Engineer: This site mixes exposed hydrophobic side chains with charged and polar ones, so a binder has to cover greasy surface without stranding groups that need water or a partner. The target is a phage tail assembly protein from Rhodobacterales, possibly one domain of it.

Target sequence: MTRLIQPIHRGETVIAEVAVRKPDTGAMRGLKLTDVLQMDVNSMVRLLPRVTEPALMPSEVEALELPDLLALSSEVVGFFMTAEQIRQERATLQ

The starting design, a 93-residue minibinder: SEEKRKKILRLLEAEEKLVDTFIRLAKILIELSKEEVEEVFEEEEELDEEERREKVERIIRSYNRSMIANLANMMKWLEKFEKQIEEVLEEED

Analyst: Every structure and every effect on binding here comes from computation rather than experiment. Each trial edits the best design so far, the baseline, and is compared with it.

Engineer: Tell me whether L11M+L32I+F81A affects binding.

Analyst: It seems to: predicted binding weakens. Binder Met11 adds target Leu66 to its Pro67 contact, and binder Ile32 adds target Ala83 to Ile86 and Arg87. But where binder Phe81 covers target Leu66 and Leu70, alanine only grazes Leu66. Losing that ring may be the cost, though the edits aren't separated.

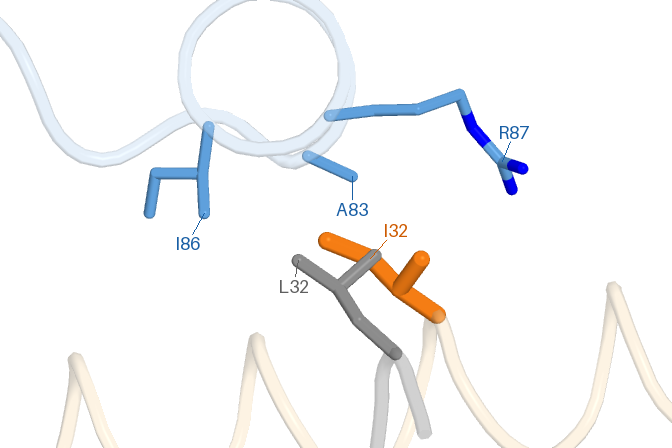
L32I, with the old side chain gray, the new one orange, and target Ala83, Ile86 and Arg87 blue. These views use one predicted model apiece and draw its polar contacts as dashes; only those that persist from model to model count as bonds in the text.

Engineer: Would I28L+E35Q make a stronger or weaker binder?

Analyst: Weaker, as modelled. Binder Leu28 keeps isoleucine's contacts with target Met81, Thr82, Ala83 and Ile86. Neutral Gln35 gives up binder Glu35's salt bridge to target Arg87. Binder Glu39 picks up that arginine, so lost charge pairing is an uncertain explanation.

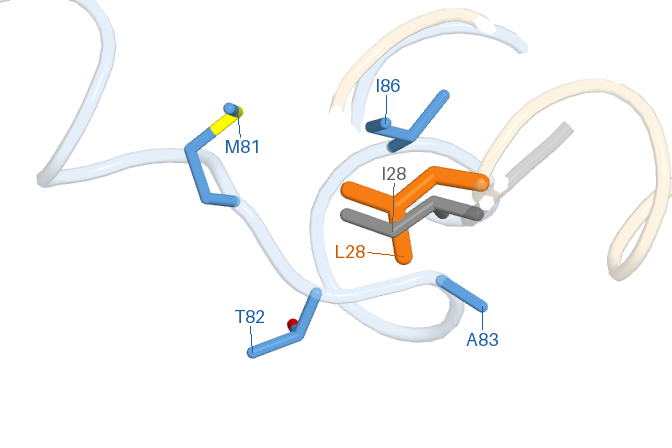
I28L beside target Met81, Thr82, Ala83 and Ile86.

Engineer: Good or bad for binding: A14V?

Analyst: Bad, by prediction. Binder Val14, on the first helix, keeps target Pro67 and reaches Ala71. Yet binder Leu18 loses target Leu70, and binder Phe22 loses target Gln38. I infer that the branched side chain nudges the helix out of place, despite new polar contacts elsewhere.

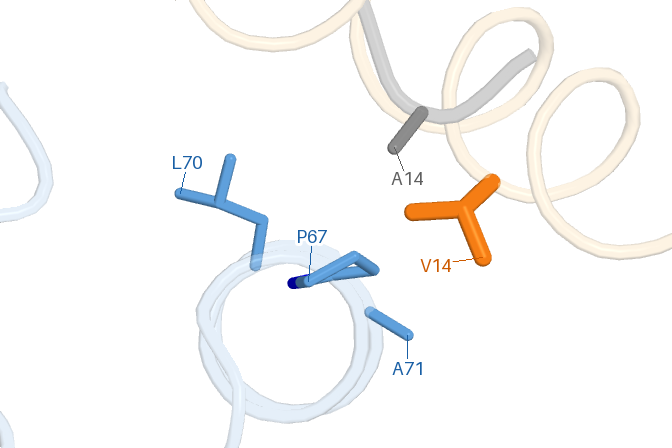
A14V beside target Pro67, Leu70 and Ala71.

Engineer: Is T21V+S66D+N73K something I'd regret ordering, binding-wise?

Analyst: No, predicted binding improves, and this becomes the baseline. Binder Val21 rests on target Met39, as threonine does. On the second helix, binder Asp66 turns a hydrogen bond with target Arg90 into a salt bridge. Binder Lys73 trades hydrogen bonding to target Gln38 for a salt bridge with Asp40. Complementary charge plausibly helps, but no single edit can take the credit.

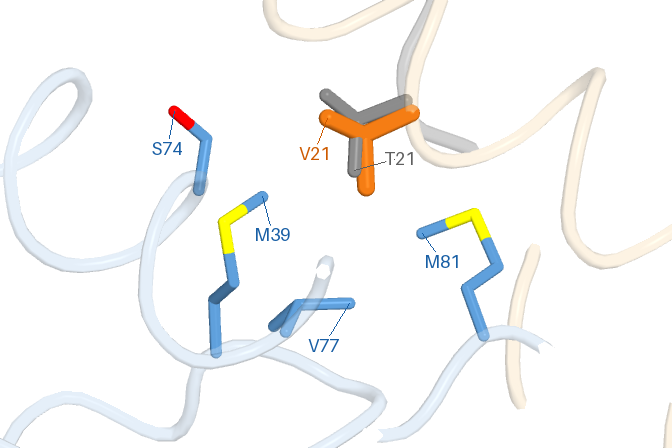
T21V beside target Met39, Ser74, Val77 and Met81.

Engineer: Tell me whether L18D affects binding.

Analyst: It seems to: predicted binding weakens sharply. Binder Leu18 lies against target Leu70, whereas the variant can't be placed reliably, so its contacts are unknown. Burying a carboxylate against hydrophobic surface would probably be costly.

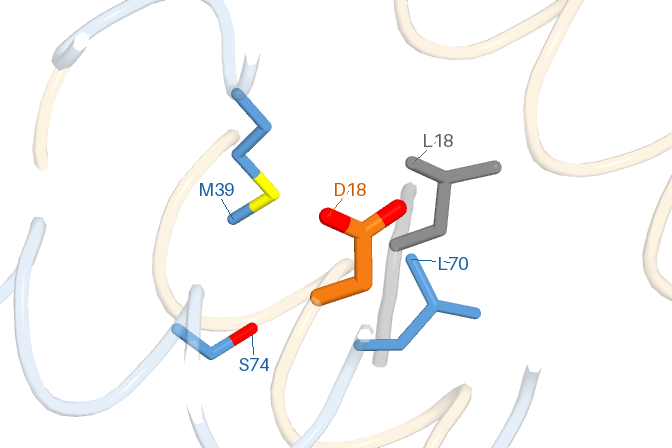
L18D beside target Met39, Leu70 and Ser74.

Engineer: With L18F+L32I, would you call the binder stronger or weaker?

Analyst: Much weaker in the prediction, with no trustworthy bound arrangement. In the baseline, binder Leu18 meets target Leu70, and binder Leu32 meets target Ala83, Ile86 and Arg87. Both edits stay hydrophobic, which suggests a problem of shape at either position or both.

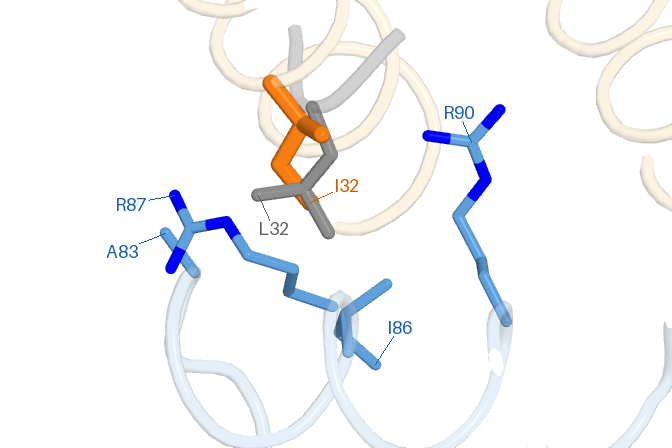
L32I beside target Ala83, Ile86, Arg87 and Arg90.

Engineer: Good or bad for binding: L25S+Y63S?

Analyst: Very bad, as computed. Binder Leu25 covers target Met81 and Ile86, while serine instead hydrogen-bonds to the backbone of target Leu37. Binder Tyr63 leans on target Arg90, while serine there finds no lasting partner. The new polar contacts apparently can't repay the lost packing.

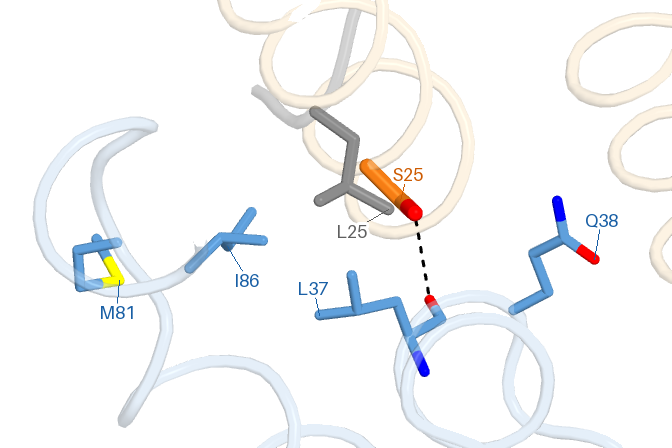
L25S beside target Leu37, Gln38, Met81 and Ile86.

Engineer: Would I regret ordering R10V+L11I+V21F?

Analyst: Probably; predicted binding gets far worse. Binder Val10 keeps target Ile5 and adds Pro67, which binder Ile11 now only brushes. Binder Phe21 extends from target Met39 to Val77 and Met81, but binder Lys17 loses target Leu70 and Ser74. The ring may displace its neighbours, though the other edits could also be responsible.

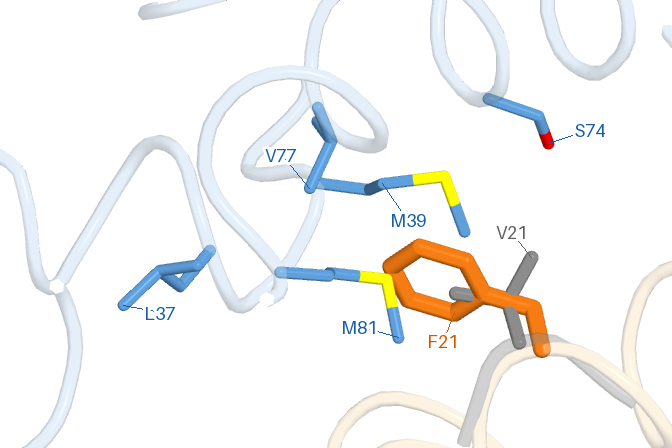
V21F beside target Met39, Val77 and Met81.

Engineer: Tell me whether L11N affects binding.

Analyst: It doesn't appear to in the prediction, so the baseline stays. Binder Asn11 mostly lets go of target Pro67, while binder Phe81 gains that contact. Leucine's packing here looks dispensable.

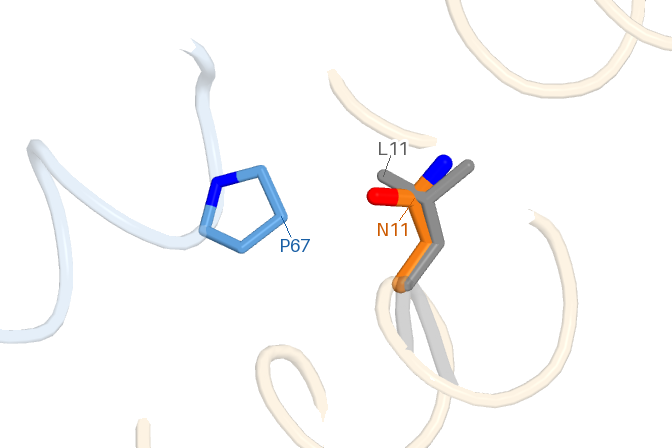
L11N beside target Pro67.

Engineer: If S62Y were made, would the binder be stronger or weaker?

Analyst: Weaker, as modelled. Binder Tyr62 hydrogen-bonds to target Arg90, as serine does, and also lies against it. The contacts don't explain the decline.

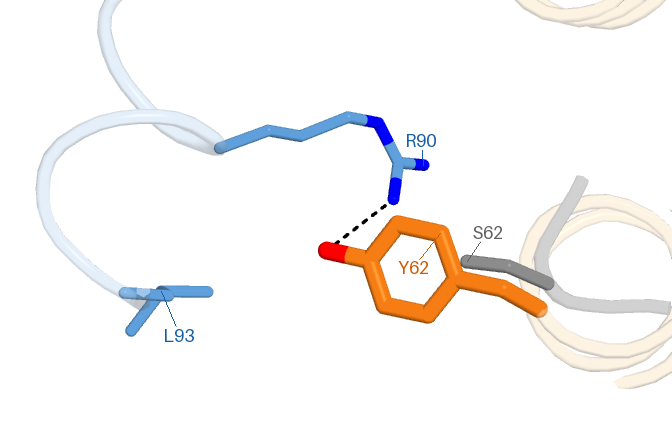
S62Y beside target Arg90 and Leu93.

Engineer: Good or bad for binding: D66Y?

Analyst: Bad, by prediction. Binder Tyr66 touches target Arg90 and hydrogen-bonds to Thr34, but aspartate's salt bridge to Arg90 is gone. This lone edit supports the idea that negative charge suits the position.

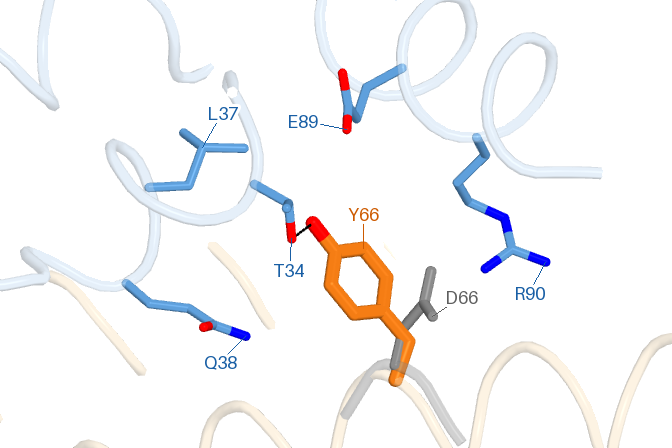
D66Y beside target Thr34, Glu89 and Arg90.

Engineer: Is L32F+F81W an order I'd regret?

Analyst: Probably; expected binding falls steeply, and the variant's placement is uncertain. In the baseline, binder Leu32 fits against target Ala83, Ile86 and Arg87, and binder Phe81 against target Leu66 and Leu70. Either larger side chain might crowd its patch.

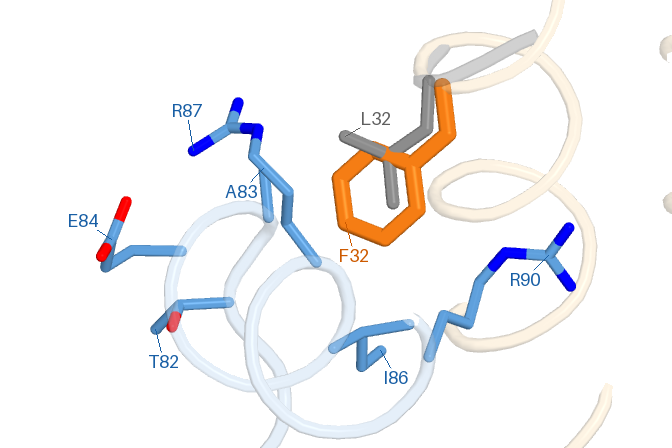
L32F, with the variant laid onto the earlier design's pose, beside target Ala83, Ile86, Arg87 and Arg90.

Engineer: Tell me whether L11F+L29Y+N70H affects binding.

Analyst: It doesn't appear to; predicted binding is comparable, and the edits aren't kept. Binder Phe11 retains target Pro67, and binder Tyr29 firms up a glancing contact with target Ile86. Binder His70 swaps a hydrogen bond to target Gln38 for packing against Leu37 and Gln38. Meanwhile binder Phe22 loses target Gln38 and Met39, so gains and losses may cancel.

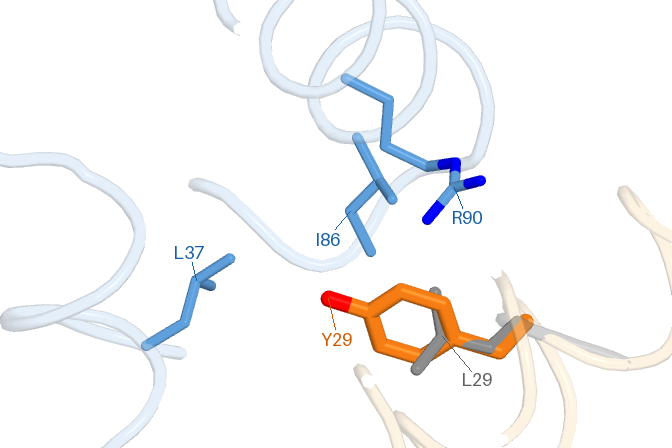
L29Y beside target Leu37, Ile86 and Arg90.

Engineer: Would L25Y+K80M give a stronger or weaker binder?

Analyst: Stronger, as computed, and both edits join the baseline. Binder Tyr25 keeps target Met81 and Ile86 while reaching Leu37 and Gln38. Binder Met80 settles onto target Val41 and Leu66, which lysine only skims. Both plausibly cover hydrophobic surface better, though their shares are unknown.

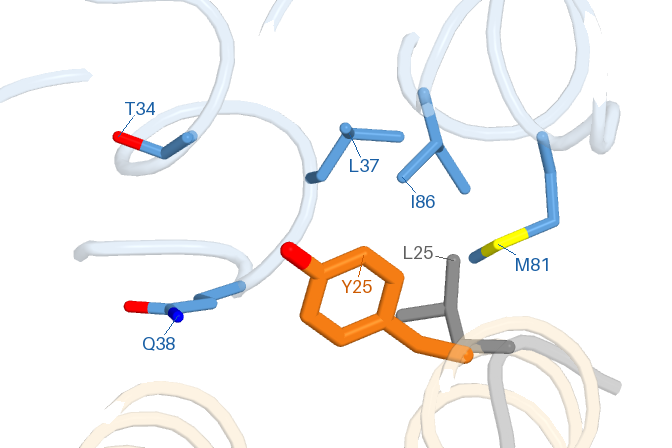
L25Y beside target Leu37, Gln38, Met81 and Ile86.

Engineer: Good or bad for binding: F22H?

Analyst: Good, by prediction, and it is carried forward. Binder His22 preserves phenylalanine's contacts with target Gln38 and Met39 and adds a hydrogen bond to the Gln38 backbone. Binder Lys73 also gains a salt bridge with target Asp35. A polar ring seems to suit a spot where backbone lies open beside a greasy side chain.

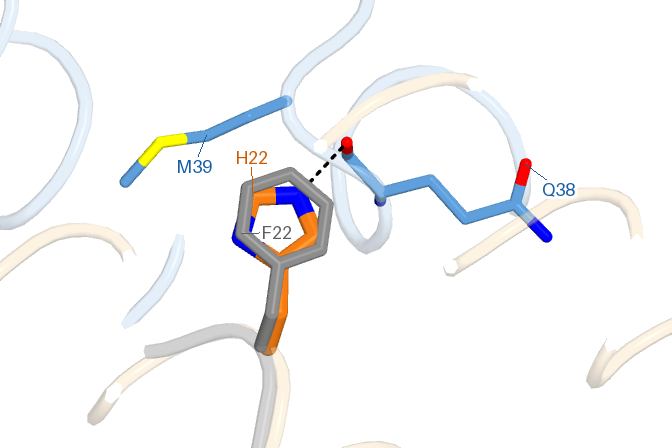
F22H beside target Gln38 and Met39.

Engineer: Would I regret ordering K17L+R24K+L71A?

Analyst: Not really; predicted binding is about unchanged, and the baseline stands. Binder Leu17 keeps target Ser74 but loses Leu70, while binder Lys24 sits more fully on target Met81 than arginine does. Binder position 71 has no steady target contact either way. The small changes may offset each other.

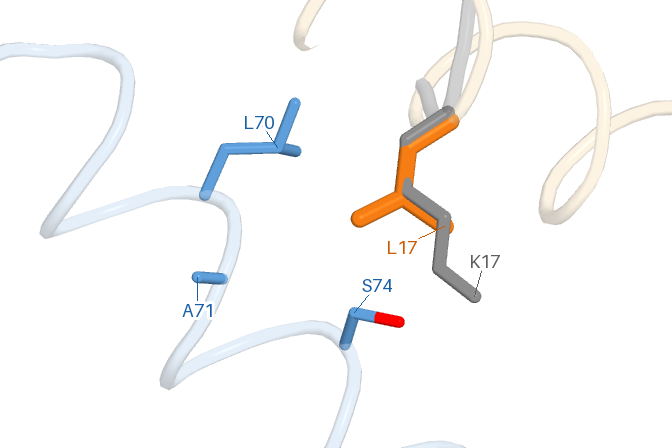
K17L beside target Leu70, Ala71 and Ser74.

Engineer: Which design comes out best overall?

Analyst: The one carrying T21V+F22H+L25Y+S66D+N73K+K80M. It is predicted to bind far better than the start, and its interface is modelled with confidence.

Final sequence: SEEKRKKILRLLEAEEKLVDVHIRYAKILIELSKEEVEEVFEEEEELDEEERREKVERIIRSYNRDMIANLAKMMKWLEMFEKQIEEVLEEED

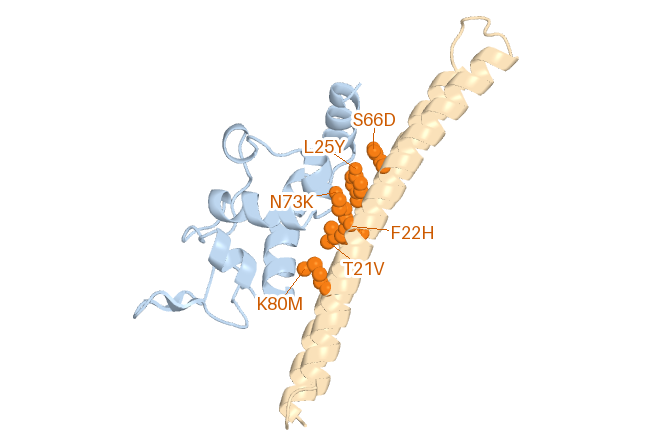
The whole final complex, with the target pale blue, the binder pale orange, and side chains that differ from the start as orange spheres.

Engineer: So what does this target want from a binder?

Analyst: The predictions favor two helices with closely fitted hydrophobic faces. On the first, small binder Ala14 meets target Pro67, binder Leu18 meets target Leu70, and binder Val21 meets target Met39 and Val77. Binder Tyr25, Ile28 and Leu32 cover the patch around target Met81 and Ile86. On the second, binder Trp77, never edited, joins Met80 and Phe81 over target Met39, Val41, Leu66 and Leu70.

They also favor matched polar partners: binder His22 for the target Gln38 backbone, acidic binder Glu35 and Asp66 for target Arg87 and Arg90 respectively, and basic binder Lys73 for target Asp35 and Asp40. Binder position 11 looks tolerant.

Single edits argue against aspartate at binder position 18, valine at 14, and tyrosine at 62 or 66. Combined edits warn, less specifically, against shrinking 25, 63 or 81, putting larger rings at 18, 21 or 81, and replacing Leu32. Extra contact alone is a poor guide, since a side chain that reaches further can cost its neighbours their fit.